Student: What surface does this nanobody cover on its target, a PIN domain-containing protein from Bacteroidota?

The target sequence is: MRYLLDTNILVFLLLNQEELSPRVRAIVKDYSNLLYTSSVCIVELLQLYRIRKVEQVYKTTDALLSALTKELYVEVLPFGKRQINTLMKLSIAPGHNDPFDHAVISHAIADRLTLISSDRKFEQYQSQRLSFVFNKR

The starting nanobody is: QLQLQESGPGLVKPSETLSLTCTVSGGSISSGLRAWGWIRQPPGKGLEWIGHIVGADSTSYEPSLENRVTISVDTSKNQFSLKLSSVTAADTAVYYCARFLRLKSVQHRGQGTLVTVSS

Tutor: It covers a patch of helix, loop and strand, formed by target residues between L13 and L35 together with K70 to Y73. Numbering is sequential along each chain, with no antibody scheme. Every structure and outcome here is a computer prediction, with nothing measured in a lab. Each mutant is built on the best design so far, the working design, and compared with it.

Student: What does R102W do in the binder's CDR3?

Tutor: It ranks worse. The arginine side chain hydrogen bonds to the target backbone at V28, D30, N33 and L72. The residue also lies against target V28, K29, Y31 and L35, and its main chain bonds to that of K29. With tryptophan, the binder cannot be placed reliably, perhaps because a ring with one donor cannot replace that network.

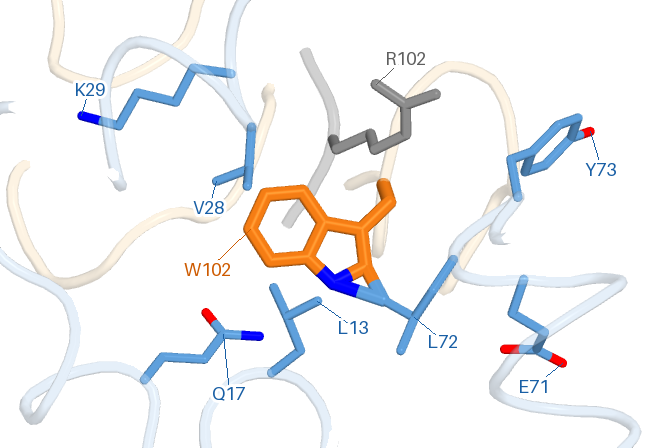
R102W is shown with the old side chain in gray, the new one in orange, and target residues including V28, K29 and L72 in blue. The close-ups each come from a single predicted structure, whose polar contacts are dashed; some don't hold up in repeat predictions, and the text doesn't count them.

Student: And R102D at the same position?

Tutor: Computed binding goes down, and the binding arrangement is uncertain. Aspartate is short and negative, so it probably cannot satisfy the backbone carbonyls that accept arginine's hydrogen bonds. The starting nanobody remains the working design.

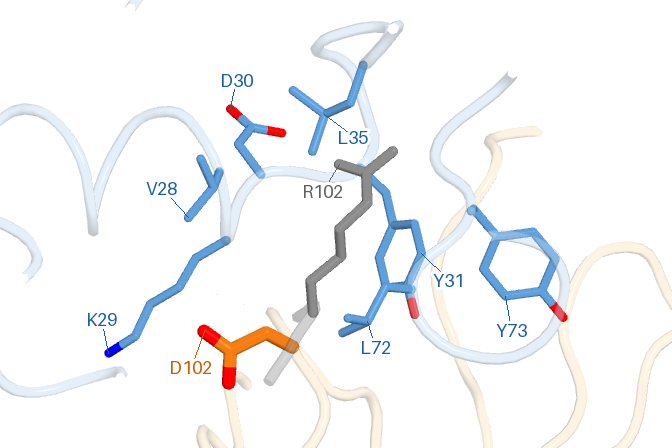
R102D is laid onto the earlier pose beside target V28, K29, D30 and L72.

Student: What about its neighbour, with L101E?

Tutor: The modelled interaction gets stronger, and the change is kept. Leucine simply rests against target K29, whereas glutamate keeps that contact and adds a salt bridge, a likely source of the gain. Binder S105 loses its hydrogen bond to K29, but binder R102 now touches target L72, and binder L103 reaches target V28.

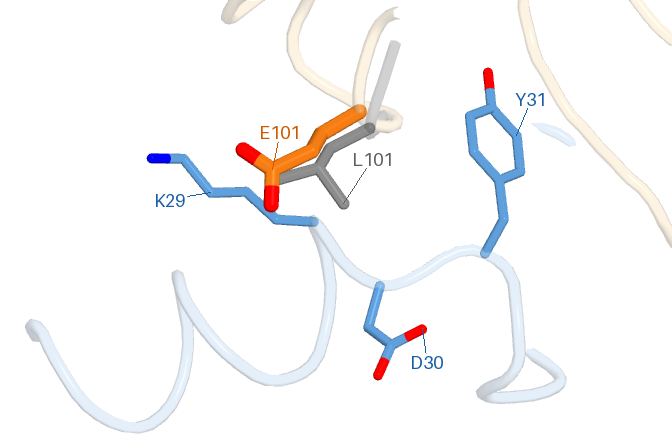
L101E appears with target K29, D30 and Y31.

Student: How does F100W fare, also in CDR3?

Tutor: It is a far poorer predicted binder. Phenylalanine only grazes target Y31, and the mutant has no dependable pose, so the contacts do not explain the drop. The larger ring may disturb the shape of the binder's loop.

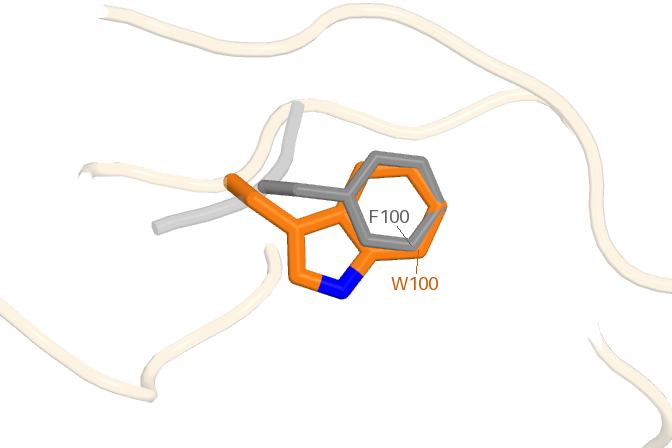
F100W is shown with no target residue close enough to be drawn.

Student: What happens with L103W in that loop?

Tutor: Computed binding goes up, so W103 joins E101 in the working design. Leucine touches target Q17, V28 and K29. Tryptophan keeps those, extends to L13, L20 and R25, and hydrogen bonds to the L13 backbone. Its broad ring seems to cover this mostly helical surface more fully. Elsewhere, binder L33 gains contact with target L34, while binder V54 loses a backbone hydrogen bond with target Y73 and binder R102 stops packing against target V28.

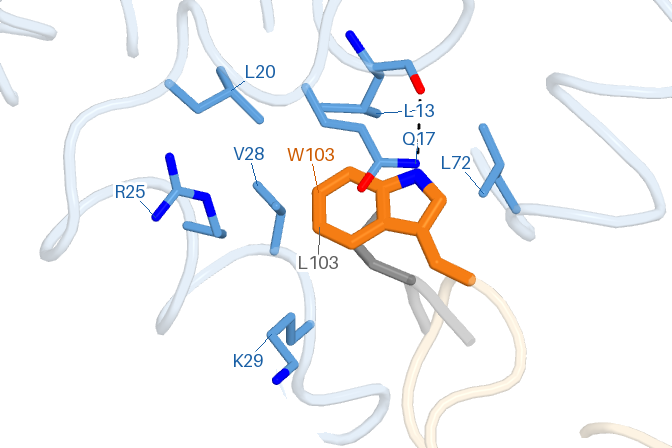
L103W is shown among target L13, Q17, L20, R25, V28 and K29.

Student: And if that position then changes by W103T?

Tutor: The mutant ranks far worse, with no trustworthy placement on the target. Threonine is probably too small to span the surface that tryptophan covers between target L13 and K29. W103 stays.

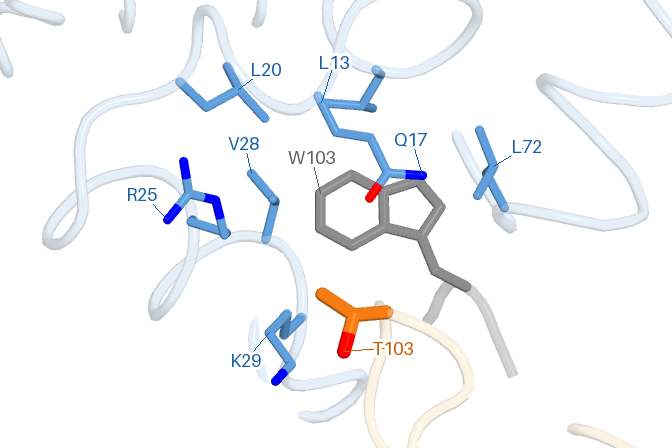
W103T is overlaid on the earlier pose near target L13, L20, R25 and K29.

Student: Over in CDR2, what does S60H do?

Tutor: Computed binding is about the same, so serine stays. Serine barely reaches target K70 and E71. Histidine lies against both and hydrogen bonds to the K70 backbone, but binder S58 loses its packing against target Y73. The gain and loss may cancel.

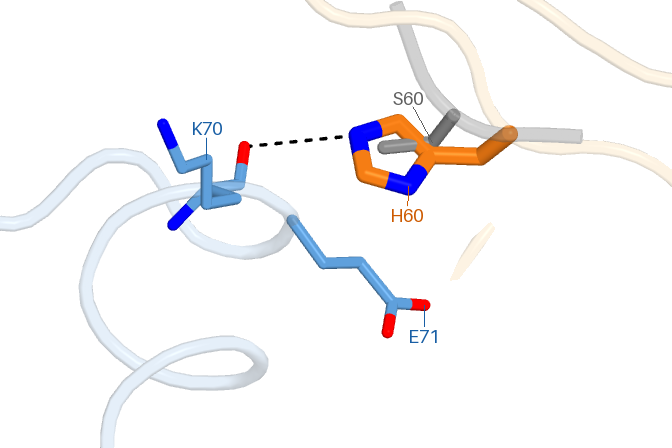
S60H is drawn beside target K70 and E71.

Student: How about S60N?

Tutor: This one ranks better and is carried forward. Where serine makes only glancing contact, asparagine hydrogen bonds to the backbones of both target K70 and E71, and rests against E71. Its compact amide appears to fit here without costing binder S58 its contact with target Y73.

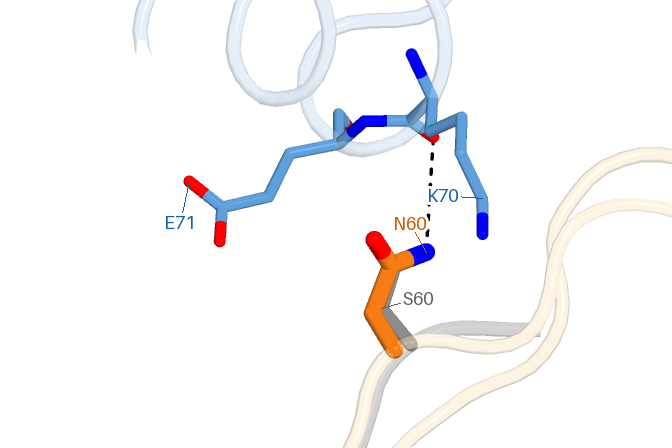
S60N is shown next to target K70 and E71.

Student: Back in CDR3, what comes of W103N?

Tutor: The modelled interaction gets much weaker, and no clear pose emerges. Asparagine can donate a hydrogen bond, as tryptophan does to target L13, but it lacks the wide ring. Together with threonine, it suggests that this site needs a large packing surface.

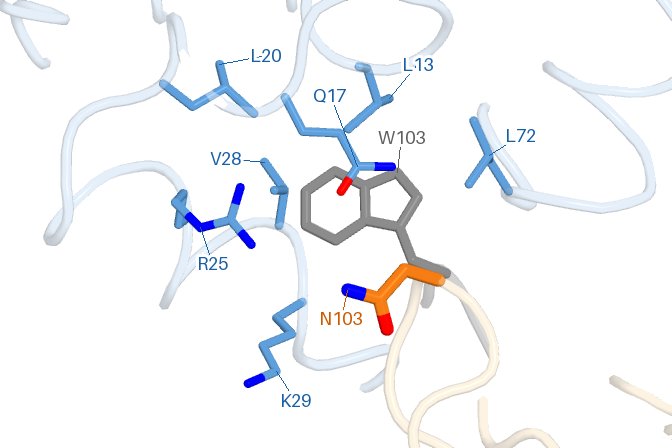
W103N is laid onto the earlier pose among target L13, Q17, L20 and V28.

Student: What is the effect of L33S in CDR1?

Tutor: It makes a poorer predicted binder. Leucine nestles against target Y31, L34 and Y73. Serine gives those up for a main-chain hydrogen bond with target S32, while binder R102 gains a bond to the target Y73 backbone. The new bonds apparently do not repay the lost hydrophobic packing, and leucine is retained.

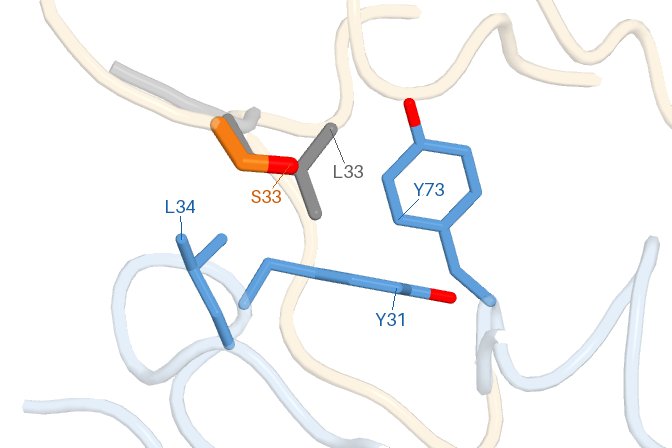
L33S appears with target Y31, L34 and Y73.

Student: Where does R102V rank?

Tutor: Far worse than the working design. Valine's side chain cannot form any of arginine's hydrogen bonds to the backbone of target V28, D30, N33 and L72. That is the likely cause, though the mutant's pose is too uncertain to describe.

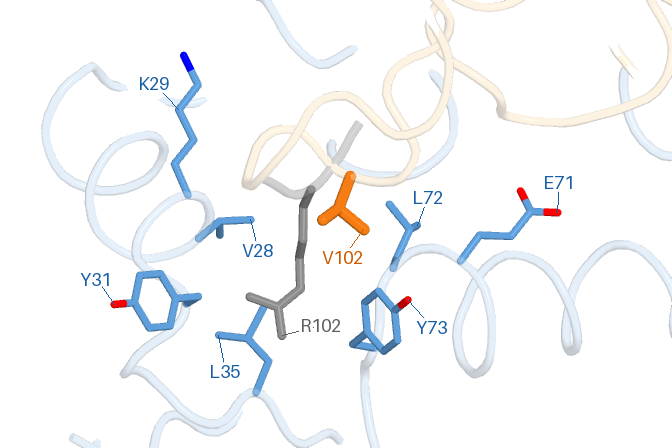
R102V is shown with target V28, K29, Y31, L35 and L72.

Student: What does N60W do in CDR2?

Tutor: Computed binding goes down. Tryptophan touches target S66, K70 and E71 and keeps the hydrogen bond to the K70 backbone, but loses the one to E71. As with histidine, binder S58 no longer packs against target Y73. A bulky ring seems to suit this spot less well than asparagine, which stays.

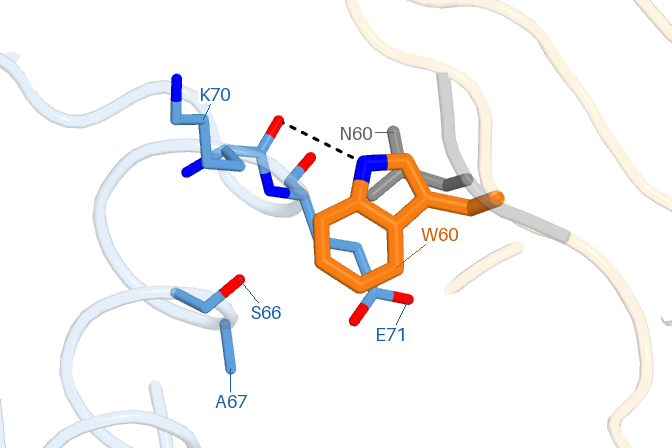
N60W is drawn with target S66, A67, K70 and E71.

Student: And K104L in CDR3?

Tutor: The modelled interaction gets weaker. Lysine only brushes target E71, and leucine makes no consistent target contact. Binder N60 also loses its hydrogen bond to the E71 backbone. Lysine may help through longer-range attraction to that glutamate, or by steadying nearby contacts, and it remains in place.

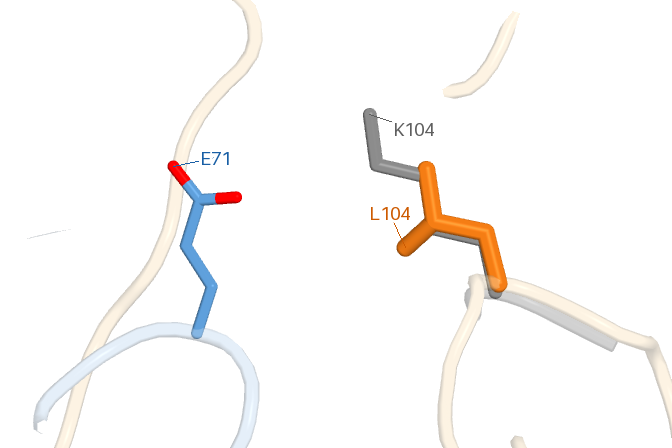
K104L is shown near target E71.

Student: How does R34Y in CDR1 turn out?

Tutor: It ranks worse and is set aside. Arginine skims target Y31 and S32, and tyrosine skims only Y31. Such faint contacts offer no clear explanation.

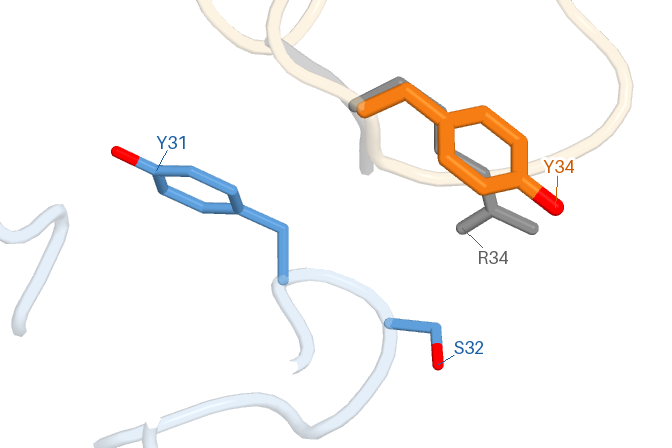
R34Y appears beside target Y31 and S32.

Student: What about R102P?

Tutor: Computed binding falls sharply, leaving no reliable pose. Proline lacks both arginine's side-chain donors and a backbone NH, so the main-chain bond to target K29 may be lost too. Its ring could also bend CDR3 out of shape.

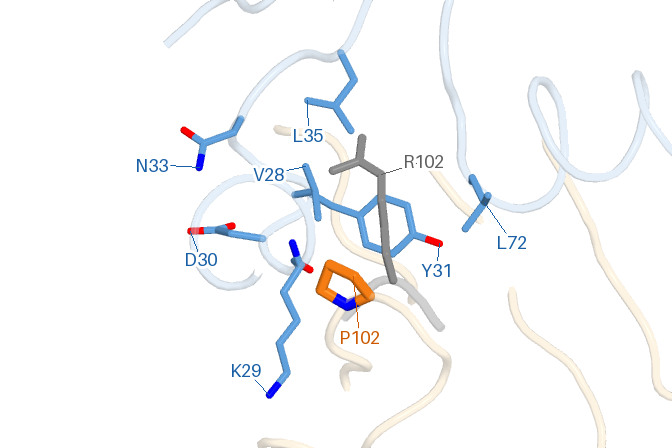
R102P is overlaid on the earlier pose with target V28, K29, D30 and N33.

Student: What does R102W do now that the binder carries N60, E101 and W103?

Tutor: It gives a far poorer predicted binder, again without a settled pose. Those changes evidently cannot make up for arginine's hydrogen bonds to the target backbone, so R102 stays.

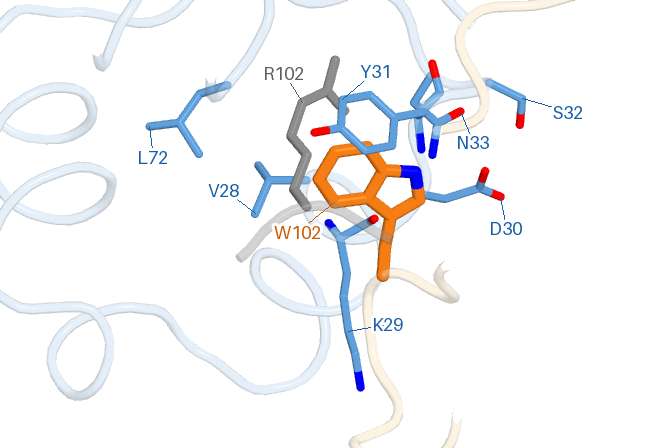
R102W is laid onto the earlier pose beside target V28, D30, Y31, N33 and L72.

Student: How does E101D compare with the working design?

Tutor: It ranks far worse. Aspartate keeps both the packing and the salt bridge with target K29, so the local contacts do not explain it. Elsewhere, binder R102 regains packing against target V28, but binder L33 parts from target L34, and hydrogen bonds vanish from binder D57 to target Y73 and from binder S58 to the target K70 backbone. Perhaps the shorter side chain shifts the whole binder in reaching K29.

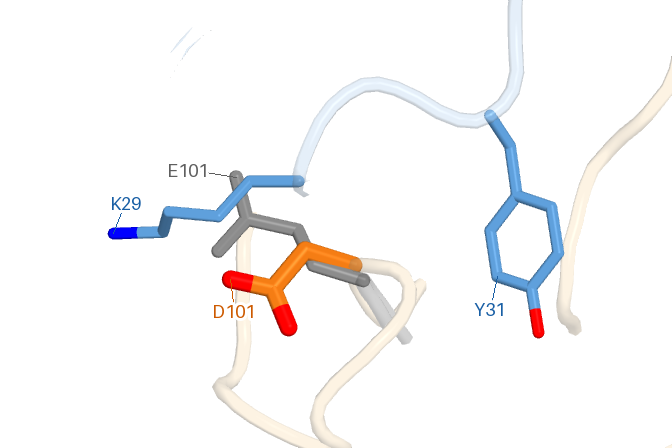
E101D is shown with target K29 and Y31.

Student: And K104D?

Tutor: The modelled interaction becomes much weaker, and lysine is kept. Aspartate has no stable contact in place of lysine's light touch on target E71. Binder L33, D57 and S58 lose the same contacts as with E101D, although S58 gains a hydrogen bond to target Y73 and binder W103 touches target L72. Repulsion from E71 could explain why a negative residue fares worse here than neutral leucine.

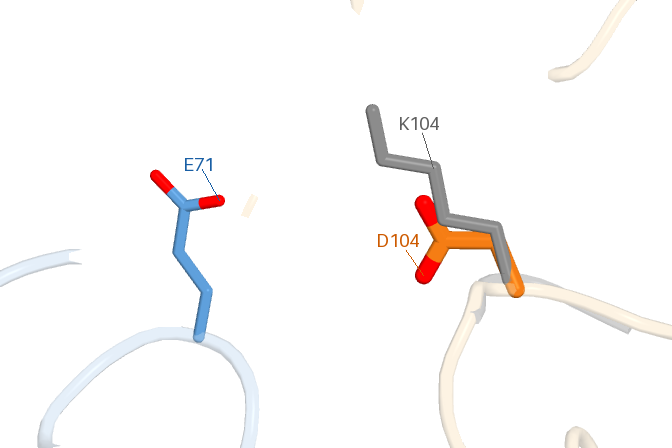
K104D is drawn near target E71.

Student: Which design comes out best overall?

Tutor: The one carrying S60N, L101E and L103W. It ranks far better than the start, and its interface is predicted with moderate confidence.

Its sequence is: QLQLQESGPGLVKPSETLSLTCTVSGGSISSGLRAWGWIRQPPGKGLEWIGHIVGADSTNYEPSLENRVTISVDTSKNQFSLKLSSVTAADTAVYYCARFERWKSVQHRGQGTLVTVSS

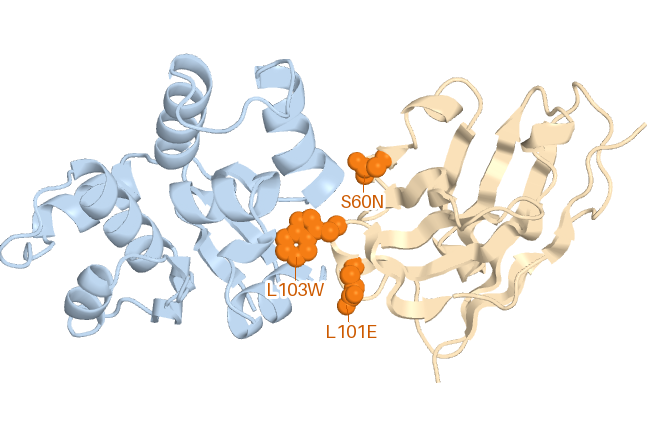
The whole final complex is shown with the target in pale blue, the binder in pale orange, and the side chains changed by S60N, L101E and L103W as orange spheres.

Student: So what does this target want from a binder?

Tutor: The predictions favor an interface centred on three neighbouring CDR3 residues. Glutamate at 101 pairs with target K29, and its length seems to matter along with its charge. Arginine at 102 supplies hydrogen bonds to the backbone of target V28, D30, N33 and L72, and no replacement tried matches it. Tryptophan at 103 spreads a large aromatic face across target L13, Q17, L20, R25, V28 and K29.

Around that core, they favor a compact amide at binder position 60 for the backbone of target K70 and E71, and a hydrophobic leucine at binder position 33 against target Y31, L34 and Y73. Binder A35, V54, D57 and S58 also meet one or both of those tyrosines, though no mutant tests them.

They disfavor small polar residues at binder positions 33 and 103, aspartate at 101, and tryptophan at 60. They also favor keeping binder R34, F100 and K104, which hardly touch the target, since every change tried there lowers computed binding.